The target was a bacterial HMA domain-containing protein.

Target sequence: MNDTLKFKTNIKCSSCVAKVTPFLDAEEGIKQWQVDTTTADKILTVETNGMTESEIKEAVEKLGFKIESV

Starting antibody Fv, with heavy (HC) and light (LC) chains each numbered sequentially: VH: EVKLDETGGGLVQPGRPMKLSCVASGFDFDDYYFNWVRQSPEKGLEWVAQIDREIYNSETYYSDSVKGRFTISRDDSKSSVYLQMNNLRVEDMGIYYCTGPRMIDRYWGQGTSVTVSS VL: DVVMTQTPLSLPVSLGDQASISCRSSQSHDDELFPKLIRWYLQKPGQSPKVLIYKASKLASGVPDRFSGSGSGTDFTLKISRVEAEDLGVYFCSQTLGYSSTFGGGTKLEIK

Backbone model:
């Protein structure tokens, strides 16, 4: 199911976004993604194209960031 | 269809400036970061600079070889990326490519040639 | 800086031969993550580089299946099972960790 998923993260700055970008952009199961670094929750929004919530969380955790479902 | 079209290259004397432009089409320009990569016979392919999306303050990054001399910029209203090159050196000579939008479908323009010679 | 060392620099072949090109990185961060950053390009004379393989092993759209990529850790390989005339040119590997990319020095695939 193609859906929009939201996660609370600690991806707080431009350099943090730059670190995750090449990995998230490489995933065929992610249609589009964006981090809102302007709020306290640092919400990662993902338009999925086949990648599950748990797969997204695992990928972000492997990059050294905290993430939890919203 | 994704297109990247670099212009602005040519012959320049050492120490002089030059500005490159890259016009993009076929995708939503605002959603993507962009790079300049150059190619020379001596050094091969060499990453030069990156500019991120406006929502991340258009953050810029430079290779050590150009830091302080080159400035990358973007104008989202014109779907364009620029490279201002100041104090050009012979080692800056090469073909400059604009690249984007994503890792999977990384597109390169045709390149624009920069010759630095007395 | 991650240095990508590519061998051989020149690979003379006959059409129909198998070809193999090696790329070694000076460092790796993680065996699962680093291959995701690896791409292979082909540059034909007078053209810009074109992506052949991304994520170390995935064929880009329109690339024939005689091309394959593999590798882990710091060692990556591009193979062509049966070289055709359209495959001639210079091959580059690359990695993109964060915002910067580094490229191998290139391998010229040419007729012997």
């Amino acid at each position: 199911m193609n859906d929009t998923l939201k996660f609370k993260t600690n991806i707080k700055c431009s350099s943090c976004v730059a670190k995750v970008t090449p990995f998230l952009d490489a995933e065929e199961g992610i249609k589009q993604w964006q981090v809102d670094t302007t709020t306290a929750d640092k919400i990662l929004t993902v338009e999925t194209n086949g990648m599950t919530e748990s797969e997204i969380k695992e990928a972000v955790e492997k990059l050294g960031f905290k993430i939890e479902s919203v | 269809e994704v297109k990247l079209d670099e212009t602005g290259g040519g012959l320049v004397q050492p120490g002089r400036p030059m500005k490159l432009s890259c016009v993009a089409s076929g995708f939503d320009f605002d959603d993507y970061y962009f790079n300049w990569v150059r190619q020379s016979p001596e050094k091969g392919l060499e990453w030069v600079a990156q500019i991120d999306r406006e929502i991340y303050n258009s953050e810029t990054y430079y290779s050590d070889s150009v830091k302080g001399r080159f400035t990358i910029s973007r104008d989202d209203s014109k779907s364009s990326v620029y490279l201002q090159m100041n104090n050009l050196r012979v080692e800056d000579m090469g073909i400059y490519y604009c690249t984007g939008p994503r890792m999977i479908d990384r597109y390169w323009g045709q390149g624009t040639s920069v010759t630095v010679s007395s | 800086d991650v240095v990508m060392t590519q061998t051989p620099l020149s690979l003379p072949v006959s059409l129909g031969d198998q070809a193999s090109i090696s790329c070694r990185s000076s460092q790796s961060h993680d065996d699962e993550l680093f291959p995701k950053l690896i791409r292979w390009y082909l540059q034909k004379p007078g053209q810009s580089p074109k992506v052949l393989i991304y994520k170390a092993s995935k064929l880009a759209s329109g690339v024939p299946d005689r091309f394959s990529g593999s590798g882990s850790g710091t060692d990556f390989t591009l193979k062509i099972s049966r070289v055709e005339a359209e495959d001639l040119g210079v091959y580059f590997c690359s990695q993109t960790l964060g915002y910067s990319s580094t490229f191998g020095g290139g391998t010229k695939l040419e007729i012997k």

All structures and binding effects described here were predicted by computation, and none was measured experimentally.

The first candidate changed HC tyrosine 32 to aspartate, HC tyrosine 56 to phenylalanine and LC leucine 37 to lysine. HC Tyr32 had grazed target Gln32, HC Tyr56 had packed against target Val17 and hydrogen-bonded to Ser14 and the Val35 backbone, and LC Leu37 had rested on target Pro22 and Phe23. The variant was predicted to bind far worse. No reliable pose emerged, although a charge placed against a nonpolar patch was one plausible cause.

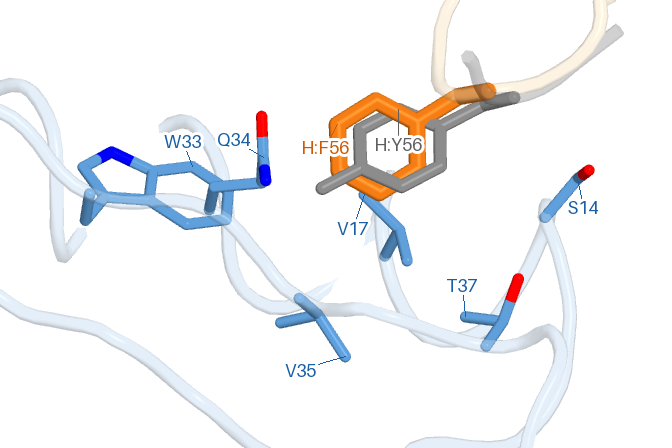
HC tyrosine 56 to phenylalanine, overlaid on the parent's pose near target Ser14, Val17 and Val35, with the old side chain gray, the new one orange and target residues blue. Here and below, any dashes link polar atoms that lie close in one sampled model; a bond that most other predictions lack is treated as absent in the text.

Next, HC isoleucine 104, which packed against target Ala26 and Glu28 from CDR-H3, was changed to arginine. The resulting binder was computed to be about as tight as the parent sequence and was not retained. The arginine only skimmed target Asp25 through Glu28, apparently finding no firm partner in this acidic stretch.

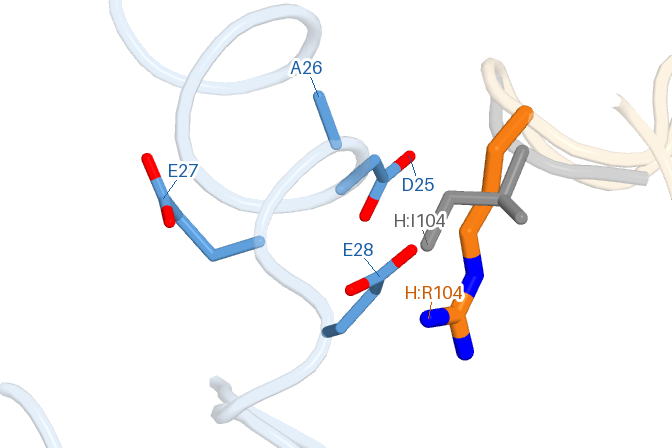
HC isoleucine 104 to arginine, beside target Asp25 through Glu28.

Another candidate combined HC tyrosine 56 to valine, LC leucine 37 to methionine and LC tyrosine 99 to histidine. The first two positions made the contacts described above, while LC Tyr99 brushed target Ala18. The mutations were expected to weaken the complex greatly. The pose was again uncertain; valine's short reach and missing hydroxyl may have contributed.

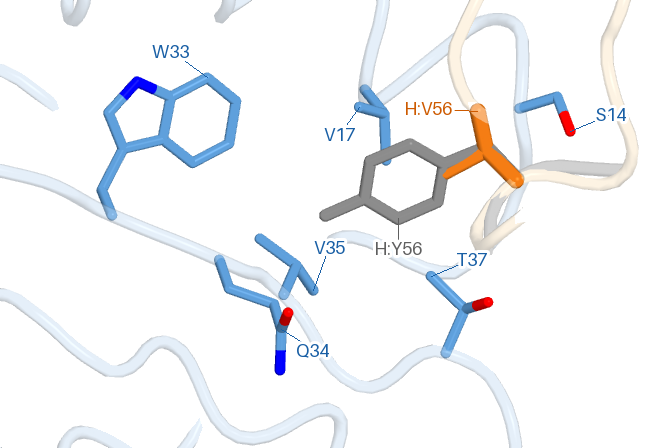
HC tyrosine 56 to valine, overlaid on the parent's pose near target Ser14, Val17 and Val35.

HC proline 101 to isoleucine, HC methionine 103 to valine and LC glycine 98 to glutamate followed together. The proline had no persistent contact, the methionine lay against target Pro22, Asp25 and Ala26, and the glycine grazed target Ala18 and Pro22. Predicted binding went up, and this candidate became the parent sequence. HC Ile101 brushed target Asp25, HC Val103 packed against it, and HC Tyr33 gained a hydrogen bond to it. LC Glu98 met target Lys19, a plausible charge match. At target Glu28, a salt bridge from LC Lys58 replaced contacts from HC Ile104 and LC Tyr54. No single mutation could be credited.

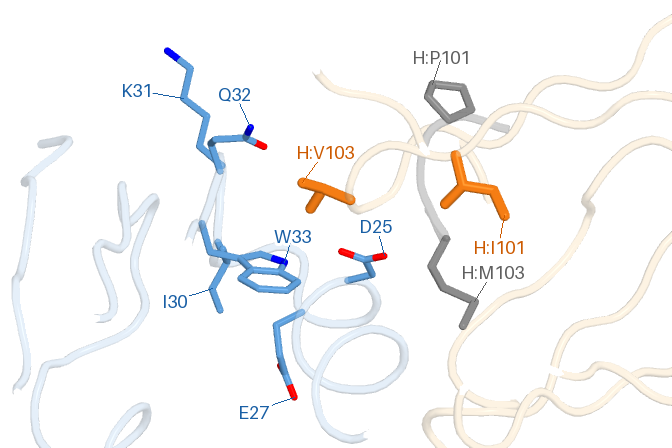
HC methionine 103 to valine and proline 101 to isoleucine, with the old binder overlaid on the new pose near target Asp25, Ile30 and Gln32.

LC lysine 55, which packed on target Ala26 and formed salt bridges with Glu27 and Glu28, was then changed to asparagine. The model suggested that affinity remained about where it was, and the lysine was kept. The salt bridges disappeared, as did that of LC Lys58, but LC Tyr54 packed against and hydrogen-bonded to target Glu28, perhaps compensating.

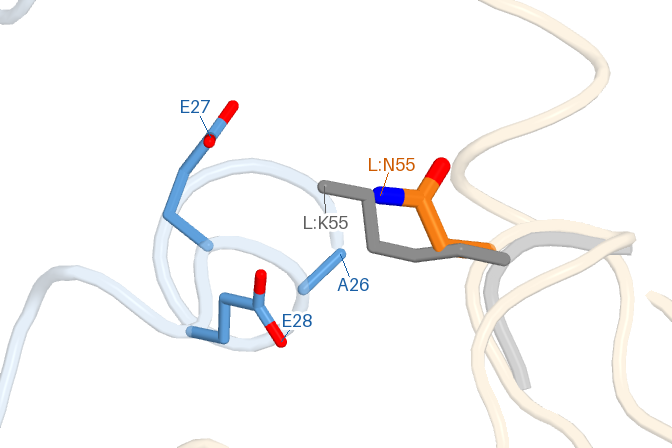
LC lysine 55 to asparagine, beside target Ala26, Glu27 and Glu28.

The next candidate carried HC isoleucine 101 to glycine, LC glutamate 32 to arginine and LC threonine 96 to tryptophan. The glutamate had formed a salt bridge with target Lys62, while the isoleucine and threonine lightly touched target Asp25 and Pro22, respectively. It was predicted to bind far worse. Without a dependable pose, repulsion from target Lys62, crowding by tryptophan and a looser CDR-H3 all remained possible causes.

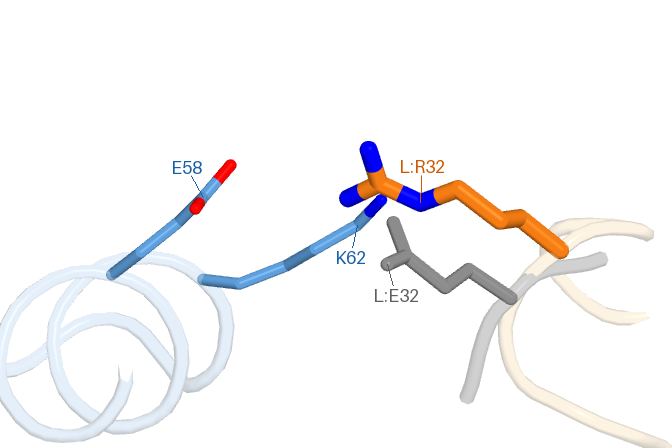
LC glutamate 32 to arginine, overlaid on the parent's pose near target Glu58 and Lys62.

HC tyrosine 56 to phenylalanine was then examined alone, at the CDR-H2 position contacting target Ser14, Val17 and Val35. The result was a looser predicted binder than the parent sequence. The ring packed against target Val17 and Trp33 through Val35, but the position's hydrogen bonds were lost, as was that between HC Arg53 and target Thr21. Added packing apparently could not replace the hydroxyl's bond to the target Val35 backbone.

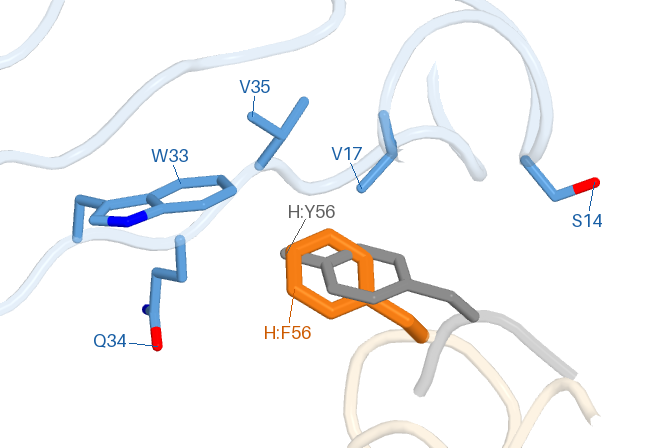
HC tyrosine 56 to phenylalanine, among target Ser14, Val17 and Trp33 through Val35.

HC valine 103, which rested on target Asp25, was changed to glycine. This was expected to leave the complex essentially unchanged, and valine stayed. The glycine backbone hydrogen-bonded to target Asp25, suggesting that main-chain contact could substitute for a side chain here.

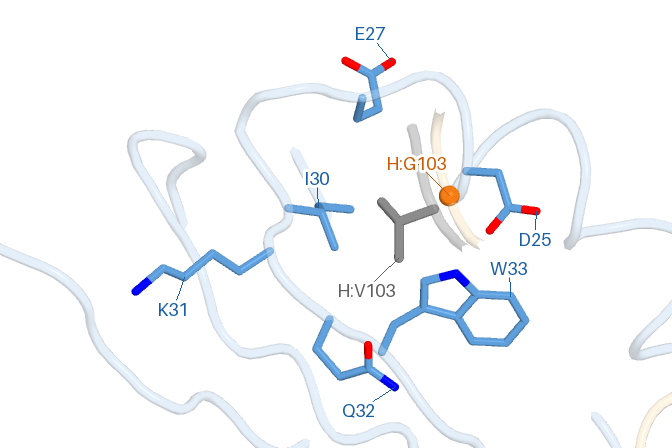
HC valine 103 to glycine, near target Asp25, Ile30 and Gln32.

HC isoleucine 101, in marginal contact with target Asp25, was shortened to valine. Predicted binding went down. Valine touched the same residue just as lightly, and HC Val103 even gained a backbone hydrogen bond to it, so the contacts did not explain the decline.

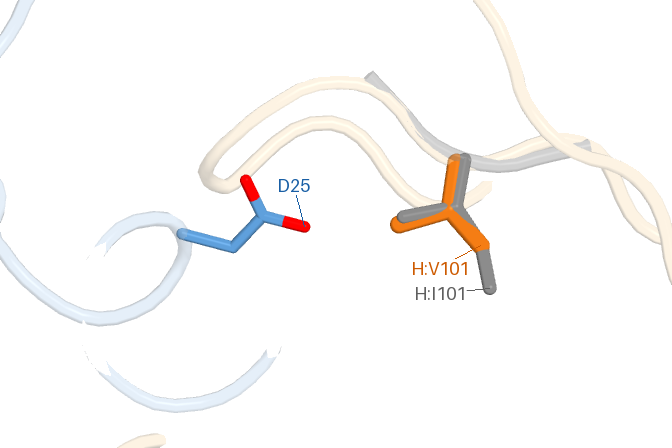
HC isoleucine 101 to valine, beside target Asp25.

HC isoleucine 104 to arginine was revisited in the current parent sequence, where the isoleucine only grazed target Asp25 and Ala26. The model suggested a much higher affinity, and the mutation was carried forward. The arginine hydrogen-bonded to the backbones of target Asp25, Glu27 and Ile30 and packed against Glu28. Its guanidinium group suited the carbonyl oxygens at this helix end and the adjoining loop. Since the same mutation had earlier been neutral, the intervening changes had presumably positioned CDR-H3 to reach them.

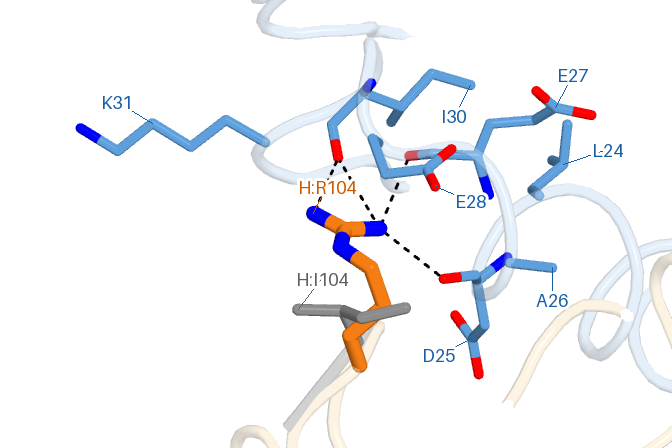
HC isoleucine 104 to arginine, near target Asp25, Glu27, Glu28 and Ile30.

A further candidate combined HC tyrosine 56 to glutamate, LC leucine 33 to alanine and LC leucine 37 to phenylalanine. The tyrosine had contacted target Ser14, Val17 and Val35, LC Leu33 had covered target Phe23, Lys62 and Leu63, and LC Leu37 had lain on target Pro22 and Phe23. The variant was predicted to bind worse. The glutamate kept a hydrogen bond to the target Val35 backbone, and the phenylalanine preserved the leucine's packing. The alanine, however, scarcely reached target Phe23, and LC Glu32 lost its salt bridge, making a weakened CDR-L1 contact one possible explanation.

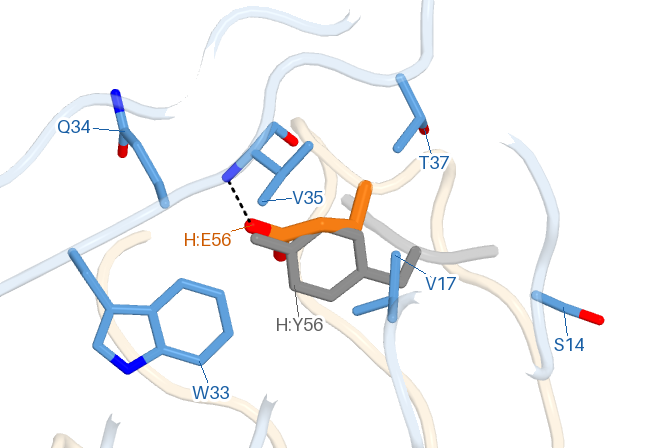
HC tyrosine 56 to glutamate, near target Ser14, Val17 and Val35.

LC glutamate 98, which lay against target Lys19, was shortened to aspartate. The binder was computed to be about as tight as the parent sequence, which was retained. Aspartate kept both the charge and the contact, suggesting that length mattered little.

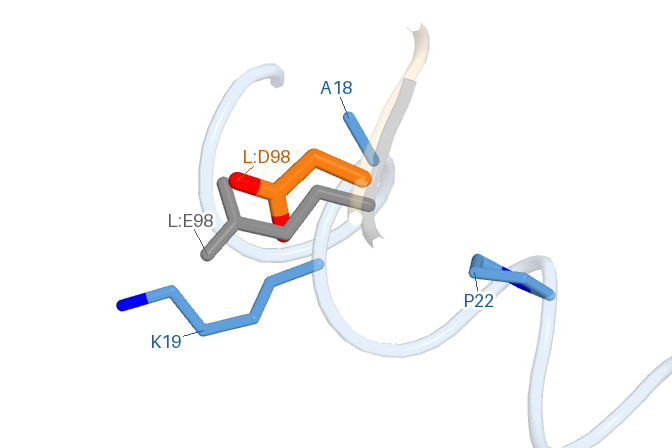
LC glutamate 98 to aspartate, beside target Ala18, Lys19 and Pro22.

HC aspartate 52, which brushed target Val17 from CDR-H2, was changed to glutamine. This was expected to strengthen the complex, and it entered the parent sequence. The glutamine only grazed target Thr21, so the benefit was probably indirect. Neighboring HC Arg53 moved its hydrogen bond from target Thr21 to Gln34, while HC Arg104 and LC Glu98 gained packing on target Ala26 and Ala18, respectively. HC Arg102 lost a hydrogen bond to target Gln32, and LC Leu33 lost its packing on target Lys62.

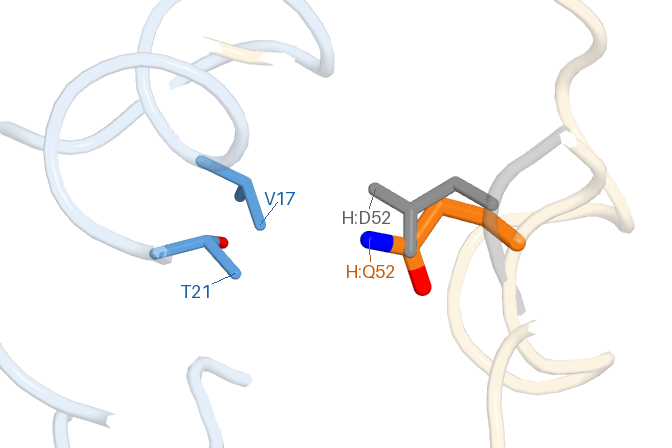
HC aspartate 52 to glutamine, near target Val17 and Thr21.

LC leucine 33 to valine, LC threonine 96 to valine and LC tyrosine 99 to arginine were then introduced together. The leucine had packed against target Phe23 and Leu63, while the threonine and tyrosine skimmed target Pro22 and Ala18, respectively. Predicted binding fell sharply. Neither valine held a stable contact, the arginine merely brushed target Ser15 and Ala18, and LC Lys36 and Lys55 lost contacts. Shortening the leucine may again have loosened the light chain's hold, although its effect was not isolated.

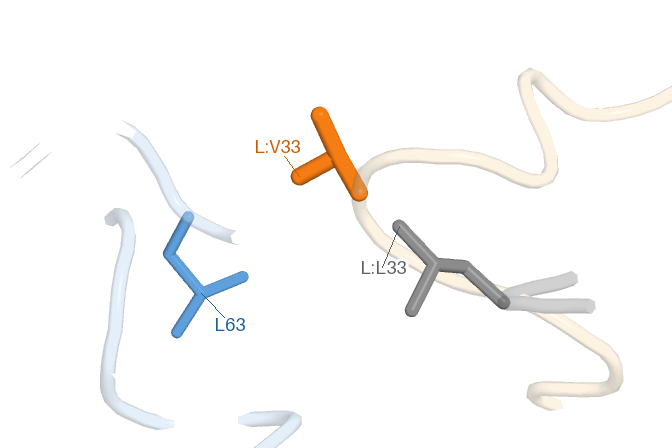
LC leucine 33 to valine, with the old binder overlaid on the new pose near target Leu63.

Another candidate carried HC tyrosine 33 to serine, LC threonine 96 to valine and LC glutamate 98 to leucine. The tyrosine had packed on target Thr21 and hydrogen-bonded to Asp25, the threonine had grazed target Pro22, and the glutamate had lain against target Ala18 and Lys19. The model suggested a far lower affinity. The valine packed on target Pro22 and the leucine kept the glutamate's contacts, but the serine made no lasting contact. Losing the tyrosine's reach, the charge beside target Lys19, or both probably outweighed the added packing.

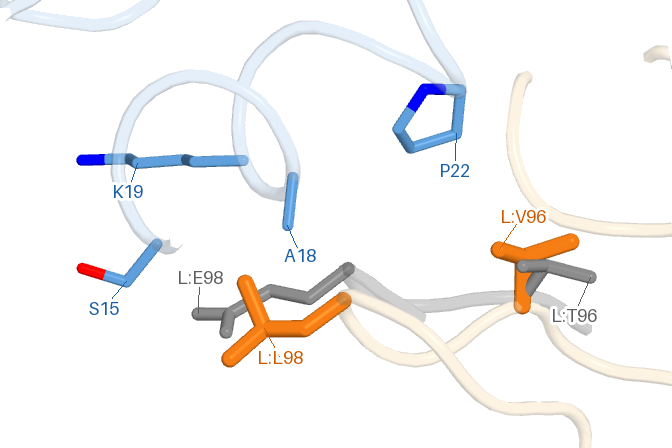
LC glutamate 98 to leucine and threonine 96 to valine, near target Ala18, Lys19 and Pro22.

HC arginine 104, bonded to the backbones of target Asp25, Glu27 and Ile30, was changed to asparagine. The variant was predicted to bind worse. Only a hydrogen bond between its main chain and that of target Asp25 was seen, suggesting that the shorter, neutral side chain could not span the loop.

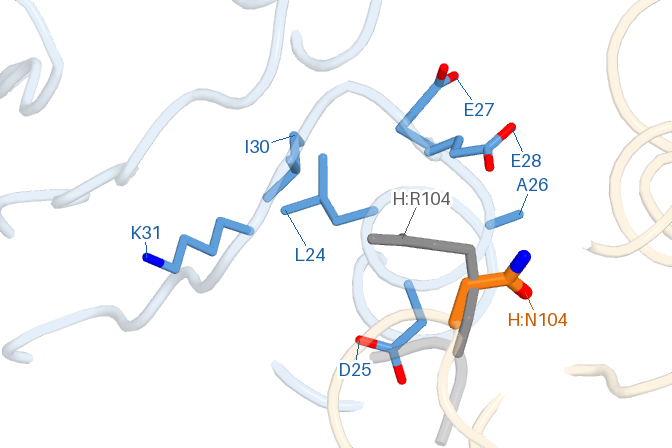
HC arginine 104 to asparagine, near target Asp25, Glu27, Glu28 and Ile30.

HC tyrosine 56, which packed against target Val17 and bonded to the Val35 backbone, was changed to aspartate. The result was a far looser predicted binder than the parent sequence. Aspartate only grazed target Val35, and HC Arg53 and Arg102 lost contacts with target Gln34 and Gln32, respectively. It was probably too short to reach the backbone as tyrosine and glutamate had.

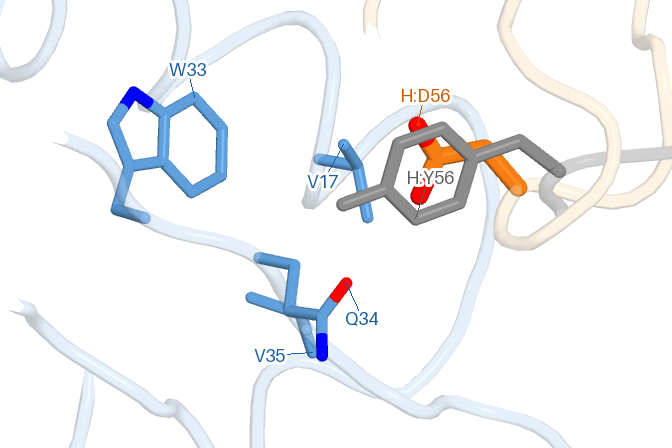
HC tyrosine 56 to aspartate, near target Val17 and Trp33 through Val35.

The best design therefore carried HC Gln52, Ile101, Val103 and Arg104 together with LC Glu98. It had a confidently modelled interface and was predicted to bind far better than the starting antibody.

Final sequence: VH: EVKLDETGGGLVQPGRPMKLSCVASGFDFDDYYFNWVRQSPEKGLEWVAQIQREIYNSETYYSDSVKGRFTISRDDSKSSVYLQMNNLRVEDMGIYYCTGIRVRDRYWGQGTSVTVSS VL: DVVMTQTPLSLPVSLGDQASISCRSSQSHDDELFPKLIRWYLQKPGQSPKVLIYKASKLASGVPDRFSGSGSGTDFTLKISRVEAEDLGVYFCSQTLEYSSTFGGGTKLEIK

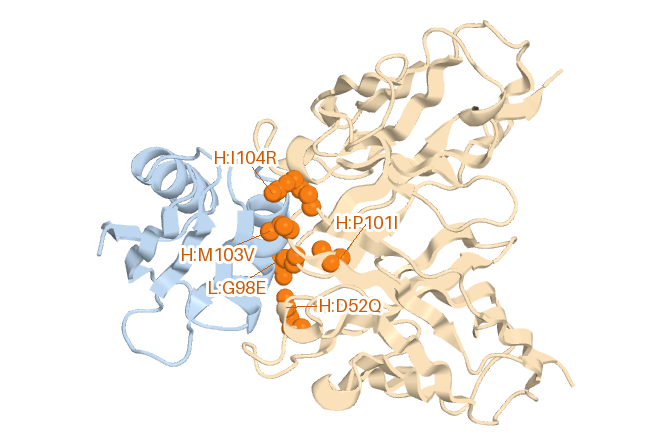
The whole final complex, with the target pale blue, the binder pale orange and side chains that differ from the start as orange spheres.

Overall, the predictions favored a long, cationic hydrogen-bond donor at HC 104, directed at the target backbone from Asp25 to Ile30 and supported by a suitable surrounding sequence. They favored tyrosine at HC 56, covering target Val17 while bonding to the Val35 backbone, along with glutamine over aspartate at HC 52 and isoleucine over valine at HC 101. Evidence from combined mutations also supported HC Tyr33 against target Thr21 and Asp25, leucines at LC 33 and 37 over the nonpolar patch around target Phe23, and acidic residues at LC 32 and 98 facing target Lys62 and Lys19. HC 103 and LC 55 tolerated smaller residues. The predictions argued against removing the hydroxyl at HC 56 or shortening that residue or HC Arg104 and, less certainly, against trimming HC Tyr33 or LC Leu33 or placing positive charge at LC 32 or 37.